# Reshaping a minibinder against a 2'-5' RNA ligase

The target, a Xanthomonadaceae 2'-5' RNA ligase or one domain of it: MKLGRVQIEEEQVWWPGYGNRLLFILRPSREVCDAIAGSMRRARLGSLLVPGWPPECWHQSVSDRYADKPWIRERLIAAGDQVRASGFDLELDQARARAHAEIRARGRWVGLERLIDTIGVATLAQGLPRGGNHSPHITLDYGYEGPDISSHPLLTVPWRIEAFELVAGGGRPYRYNTLARWQLDPAPARVVQTDLFS

The starting design, a 75-residue minibinder: EIDEKDLERFKKKLEKFKEYSDDDGDSIDEFEDFLANYAQKNPEFAEVIEEFLEDFDEFDDLEEMIEFMIRFLFN

In silico complex, binder last:
């Protein structure tokens, strides 16, 4: 035990319960949002699309949430500038609604995991703590109060990830306002020869 | 300042999150997002939510945090 010495505590870097939240996200294009809405409606789950959480709010988180302070903004922008990662695809193919309503990608998505890890390493390099993992999903309604809907299959919505953003979440109405945006490297060409790894 | 009907509605949401607290690896992040959205839509809850989020790191899992919130709000 160190004799009364406390590790130097960082200032409150995580979102403190008020003010804007800073985070990295993947923002679906208008076309992807329209495809999500169409797929949900075809499954007769259109009631999960609510005015209080419109497509402008739809996103995949790729970091935890930081307090909105000027020095944290600067370090998060610098972290984003250092990220080098390839684009990838997600396939949203499942609805779930319990405490909240969401559309999900089933299975493991290595591209998403790599991007989250690369962002985490970059934030550590800028002197900010990194967060945890984030499963592939978009929340459609945080206020869901209906019957539970377990893993409901959907017509697949392909979502190509070509960029990520740093945003400030907040305001009335609640929005994720872009502070910075970075392009990802083009995804590697898809190999269609299964005998390479079997 | 918080109407009893609104407080009971909030409790019902908390109990729902508690029921599904460990279904995947990011339930805590979803709960934090819920609280942020709720505080913006319901300003009368902002101070209470802020108080709980200041202690967010003290809890090992979402169920423990929610049990603490409910006990605090309804005792």
């Amino acid at each position: 035990m160190k004799l009364g010495r406390v590790q130097i505590e960082e200032e409150q870097v995580w979102w403190p319960g008020y003010g804007n939240r800073l985070l990295f996200i993947l923002r679906p294009s208008r076309e992807v949002c329209d495809a999500i809405a169409g797929s949900m409606r075809r499954a007769r789950l259109g009631s999960l699309l609510v005015p209080g959480w419109p497509p402008e709010c739809w996103h995949q988180s790729v970091s935890d949430r930081y307090a909105d302070k000027p020095w944290i903004r600067e370090r998060l922008i610098a972290a984003g500038d250092q990220v080098r990662a390839s684009g990838f695809d997600l396939e949203l193919d499942q609805a779930r609604a319990r405490a909240h309503a969401e559309i999900r990608a089933r299975g493991r998505w290595v591209g998403l995991e790599r991007l989250i890890d690369t962002i985490g390493v970059a934030t550590l390099a800028q002197g900010l703590p990194r967060g945890g993992n984030h499963s592939p999903h978009i929340t459609l309604d945080y206020g869901y109060e209906g019957p539970d809907i377990s893993s409901h299959p959907l017509l697949t919505v392909p979502w190509r990830i070509e960029a990520f953003e740093l945003v400030a979440g907040g305001g009335r109405p609640y929005r994720y306002n872009t502070l910075a945006r970075w392009q990802l490297d083009p995804a590697p060409a898809r190999v269609v020869q299964t005998d390479l790894f079997s | 300042e918080i109407d009893e009907k609104d407080l009971e509605r909030f409790k019902k949401k908390l109990e729902k999150f508690k029921e599904y607290s460990d279904d995947d690896g990011d339930s805590i992040d979803e709960f934090e997002d819920f609280l942020a959205n709720y505080a913006q839509k319901n300003p009368e809850f902002a101070e209470v939510i802020e108080e709980f989020l200041e202690d967010f790191d003290e809890f090992d899992d979402l169920e423990e945090m929610i049990e603490f919130m409910i006990r605090f709000l309804f005792n």

The site spans strands and loops of the target, mixing arginines (R21, R65, R98), histidines (H100, H134, H137) and aromatics (W15, W53, Y142, Y174). The binder's first helix lies by target R98, A99 and the loop from Y142 to D148. Its second helix and the preceding loop present acidic side chains to the arginines and histidines, while its third helix meets target W15, G17 and Y18.

All structures and binding outcomes here are predictions from modeled complexes, not measurements.

## Round 1

The substitutions are E to K at position 30, E to R at 32 and E to S at 54. Predicted affinity is far lower, and the starting design remains the lead.

Binder E30 hydrogen-bonds to target H137 and T139, E32 rests against target W15, and E54 only grazes target P16. The variant cannot be placed reliably, so its contacts are unknown. Reversing two charges beside an arginine-rich surface is a plausible cause.

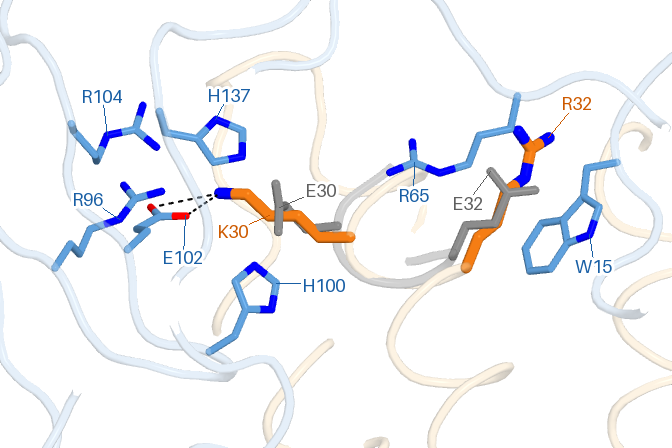
E to K at 30 and E to R at 32 near target W15, H100 and H137, with old side chains gray, new ones orange and target residues blue. These views use one predicted model apiece and draw its polar contacts as dashes; the discussion ignores those that don't recur across predictions.

## Round 2

F to W at position 17 comes with D to E at 29. The pair outperforms the starting design in silico and becomes the current lead.

In the first helix, the larger indole keeps the contact with target A99 and extends to H100. Binder E29 stays near the like-charged target D64 and still touches H134, but loses the hydrogen bond to it and the contact with R65. The added aromatic surface seems the likelier benefit, though neither substitution is tested alone.

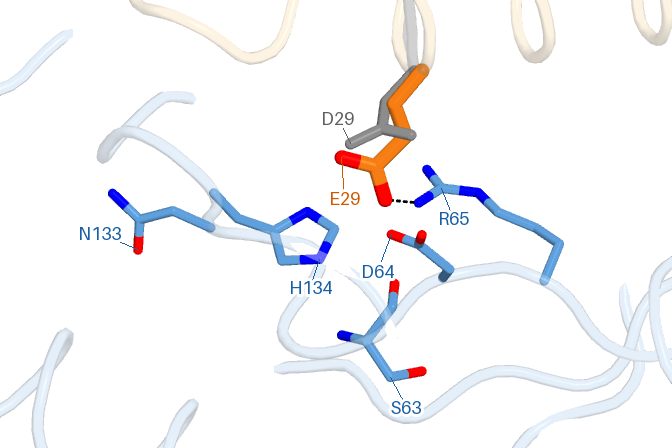
D to E at 29, with target D64, R65 and H134.

## Round 3

Next are D to E at position 26 and D to N at 33. Together they are predicted to be damaging and are dropped.

In the binder's loop, D26 touches target H134 and hydrogen-bonds to both the side chain and backbone of S135. The longer glutamate gains a salt bridge to target R104 but gives up H134 and the backbone bond. Binder N33 hydrogen-bonds to target R21 and Y142, but cannot keep the aspartate's salt bridges to R21 and R65. Either loss could matter.

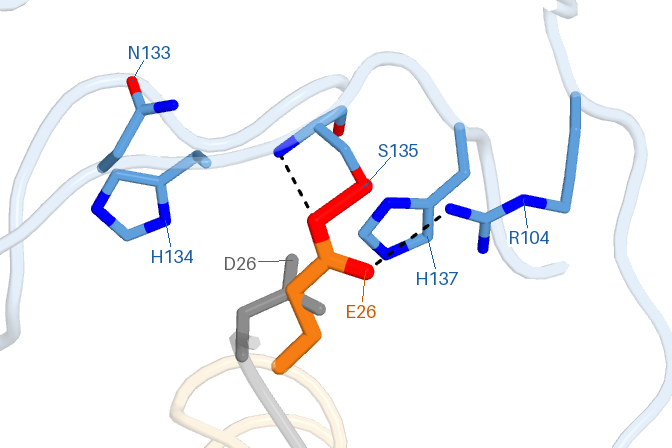
D to E at 26, with target R104, H134 and S135.

## Round 4

This variant carries K to Q at position 13, E to G at 29 and E to W at 32. It underperforms in silico, so the current lead stays.

Binder K13 donates hydrogen bonds to the target backbone at A99 and Y144, whereas glutamine merely leans on E145. Glycine at 29 gives up the contacts with target D64 and H134 and may loosen the helix. Despite its size, binder W32 only brushes target W15 and R21.

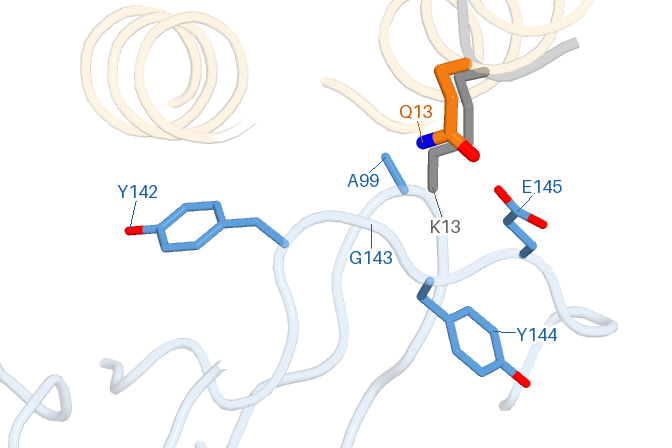
K to Q at 13, with target A99, Y144 and E145.

## Round 5

Here we have K to R at position 16, E to D at 30 and F to R at 56. The combination is predicted to be advantageous, and all three are carried forward.

Binder R16 trades the lysine's salt bridge with target D148 for hydrogen bonds to the backbone of R98 and G146, a good use of guanidinium's several donors. The shorter D30 keeps its hold on target H100 and H137. In the third helix, R56 bonds to the backbone of target W15, where phenylalanine had no lasting contact. The credit cannot be divided among them.

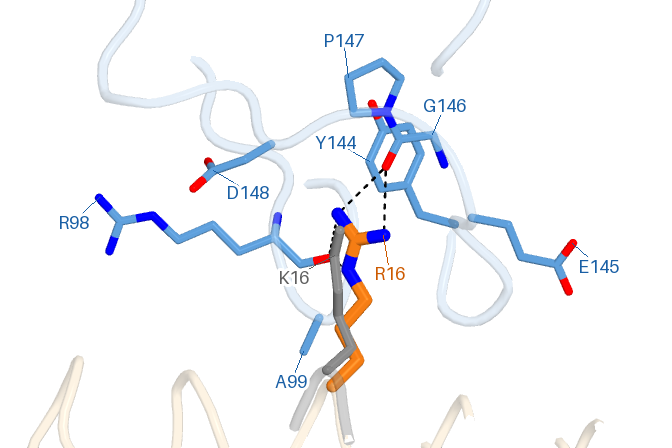
K to R at 16, with target R98, G146 and D148.

## Round 6

The second helix takes A to I at position 36 and N to L at 37. Predicted affinity is higher, making this the current lead.

Isoleucine keeps alanine's contacts with target W15 and R21 and adds Y174. Leucine reaches target W53, Y142 and Y174, where asparagine met only W53. Both put branched hydrocarbon against aromatic rings, so better burial of this patch probably explains the gain.

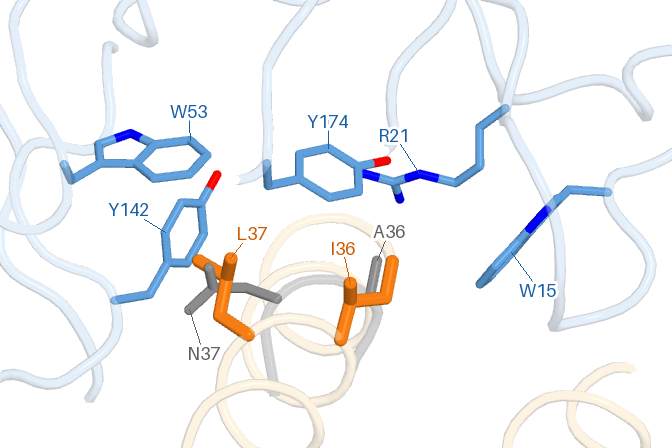
A to I at 36 and N to L at 37, with target W15, R21, W53, Y142 and Y174.

## Round 7

I to K at position 36 is combined with D to E at 55 and D to S at 61. The set is predicted to be severely damaging and is discarded.

No dependable binding mode emerges. Binder D55 and D61 have no persistent target contacts, so suspicion falls on the lysine, which would bring a positive charge among target W15 and Y174 and next to R21.

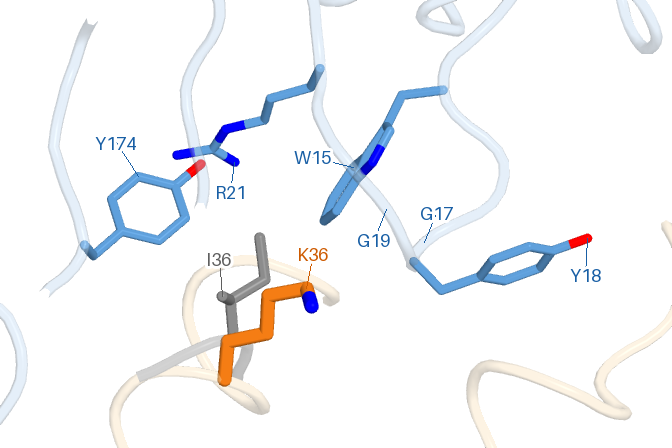
I to K at 36, with target W15, R21 and Y174.

## Round 8

The substitutions are D to G at position 22, D to E at 30 and I to F at 36. This variant underperforms the current lead in silico and is set aside.

Glycine removes the binder loop's salt bridge to target R98. Phenylalanine keeps target W15 and Y174 but loses R21. Binder E30 adds hydrogen bonds to target T139 and Y142, yet the design as a whole does not profit.

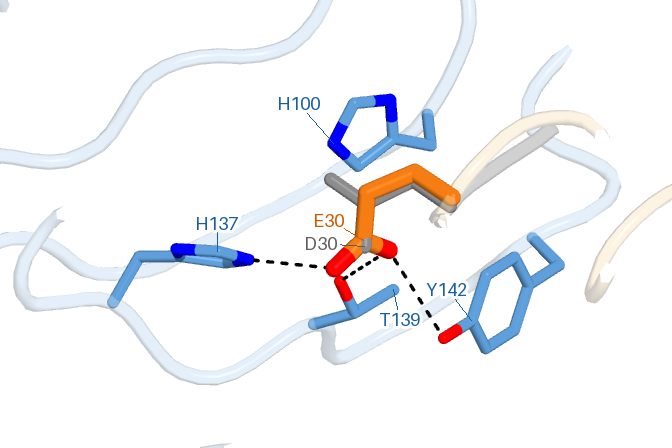
D to E at 30, with target H100, H137, T139 and Y142.

## Round 9

D to N at position 33 returns, now with R to F at 56. The pair is predicted to be tolerated, and the current lead is kept.

Binder N33 exchanges its salt bridges for hydrogen bonds to target R21 and Y176, retaining Y142. F56 loses target W15 but also removes a positive charge near target R5. Unless the effects cancel, neither charge is essential. That hints that position 26 was the problem in round 3, although the background differs.

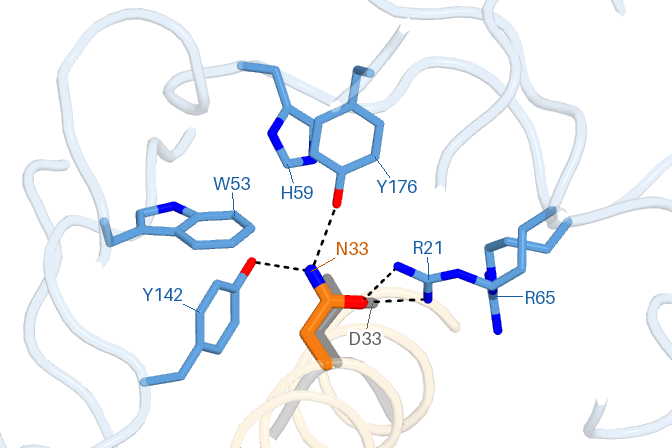
D to N at 33, with target R21, R65, Y142 and Y176.

## Round 10

This round pairs R to Q at position 16 with E to F at 29. Predicted affinity falls steeply, and neither is retained.

The model finds no convincing complex. Glutamine may be too short to bridge the target backbone at R98 and G146, while phenylalanine would put a bulky ring beside the charged target residues D64 and R65.

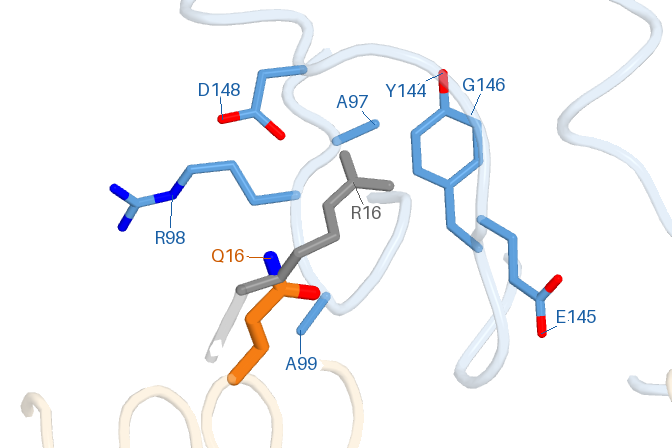
R to Q at 16, with target R98, G146 and D148.

## Round 11

The first helix takes R to E at position 9 and Y to F at 20. Predicted affinity is essentially unchanged, as is the current lead.

Position 9 swaps a salt bridge with target E145 for a like-charge approach. Binder F20 loses the hydrogen bond to target D148 but still lies against R98 and D148, and adds A99. These polar interactions appear dispensable, perhaps because water competes for them.

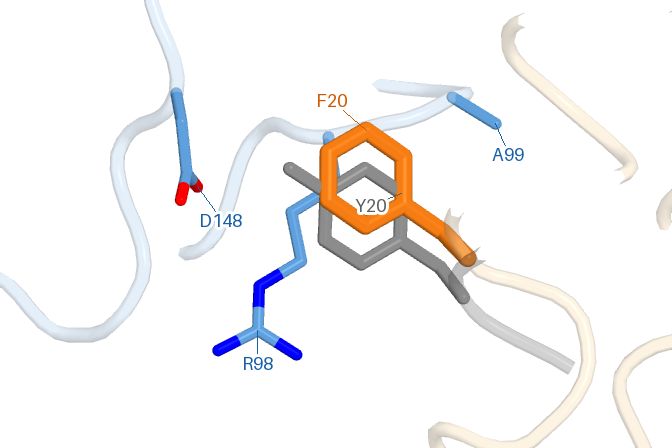
Y to F at 20, with target R98, A99 and D148.

## Round 12

Now come D to N at position 30, L to Q at 53 and E to R at 54. They are predicted to be tolerated, without displacing the current lead.

Binder N30 shifts its hydrogen bond from target H137 to H100, suggesting that a short polar group can serve without a charge. In the third helix, Q53 still covers target W15 and G17, and R54 still meets Y18.

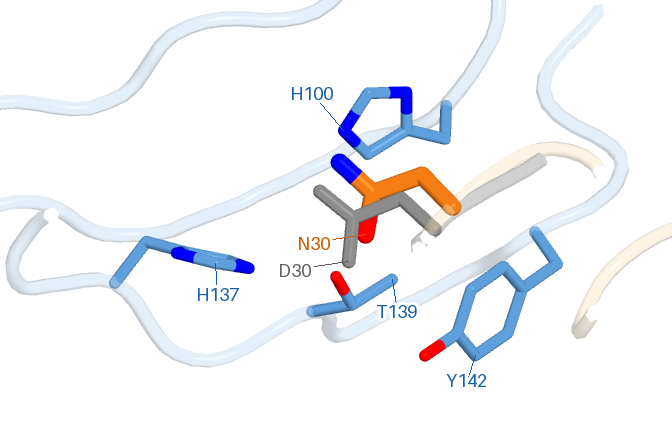
D to N at 30, with target H100 and H137.

## Round 13

E to F at position 29 is now paired with R to E at 56. The variant underperforms badly in silico and is dropped.

Its placement is too uncertain to read contacts from. Binder F29 is shared with round 10, which makes it the main suspect, although glutamate at 56 could not donate arginine's hydrogen bond to the target W15 backbone.

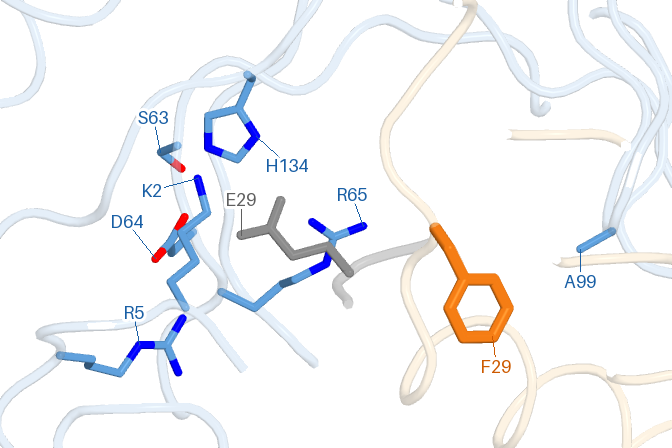
E to F at 29, laid onto the earlier design's pose, with target D64, R65 and H134.

## Round 14

The variant has F to Y at position 34, L to A at 37 and E to P at 54. Predicted affinity is lower, so the current lead stands.

Binder Y34 meets target Y142 as phenylalanine does. Alanine, however, loses target Y174 and scarcely reaches W53 and Y142, probably leaving the aromatic patch underfilled. Proline loses target Y18 and may also distort the third helix.

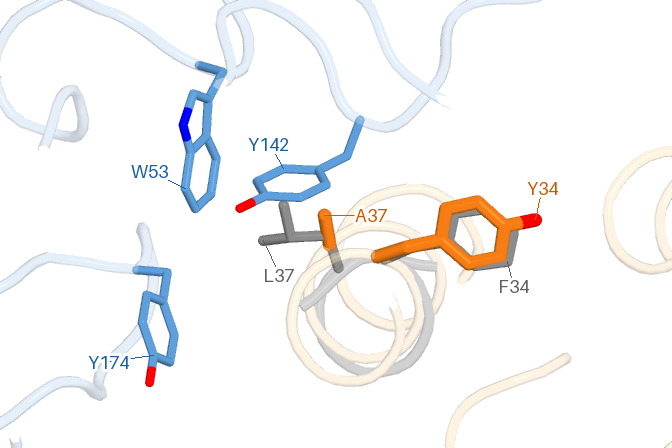
L to A at 37 and F to Y at 34, with target W53, Y142 and Y174.

## Round 15

I to V at position 28 accompanies E to W at 29. This is predicted to be strongly damaging, and both are discarded.

No trustworthy complex is obtained. Binder I28 has no regular target contact, though it may support the fold. Every variant with an aromatic at 29 fares this way, suggesting that a large ring does not fit by target D64 and R65.

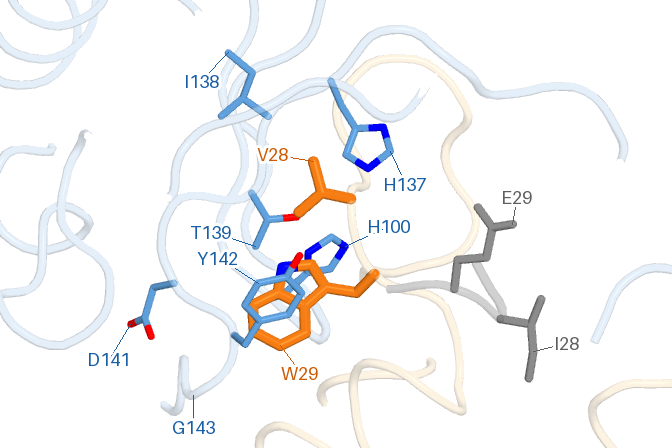
E to W at 29 and I to V at 28, laid onto the earlier design's pose, with target H100, H137 and Y142.

## Round 16

The substitutions are D to E at position 30 and F to L at 34. The pair underperforms in silico and is not kept.

Binder E30 again adds hydrogen bonds to target T139 and Y142, but L34 largely loses the ring contact with Y142, and binder D26 lets go of target S135. As in round 8, extra bonds at 30 do not rescue the design, though the glutamate's own effect is not isolated.

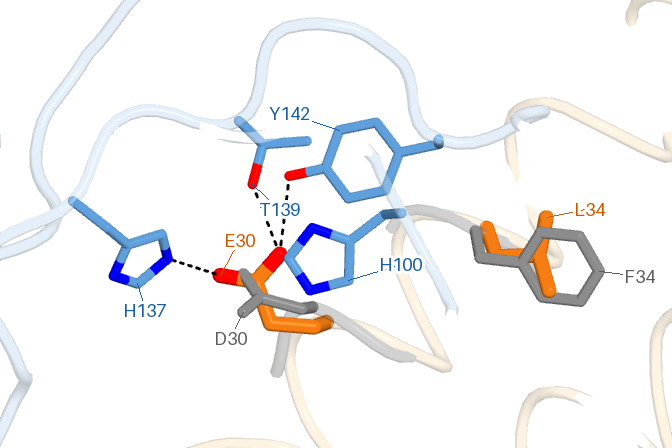
D to E at 30 and F to L at 34, with target H100, H137, T139 and Y142.

## The final design

The best design is the lead from round 6: EIDEKDLERFKKKLERWKEYSDDDGDSIEDFEDFLILYAQKNPEFAEVIEEFLEDRDEFDDLEEMIEFMIRFLFN

It carries R16, W17, E29, D30, I36, L37 and R56. Its predicted affinity is far higher than that of the start, and its interface is modeled with confidence.

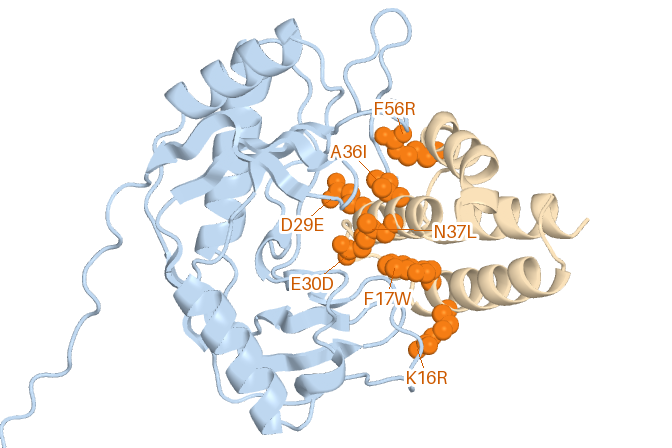
The final complex, with the target pale blue, the binder pale orange and side chains that differ from the start as orange spheres.

## What this target wants

The predictions favor branched hydrophobic side chains at binder positions 36 and 37, against target W15, W53, Y142 and Y174, with aromatics at 34 beside Y142 and at 17 beside A99 and H100. At 13 and 16 they favor long, basic hydrogen-bond donors that reach the target backbone.

Short polar residues suit the middle of the site: aspartate at 26 for target S135, and aspartate or asparagine at 30 and 33 for the histidines, R21 and Y142. Binder positions 9, 53 and 54 look more permissive, proline aside, and the hydroxyl at 20 seems optional.

The predictions argue most strongly against aromatics at 29, and also against positive charge at 30, 32 or 36 and smaller side chains at 34 or 37. Because every substitution comes with others, each of these preferences is an inference from combinations.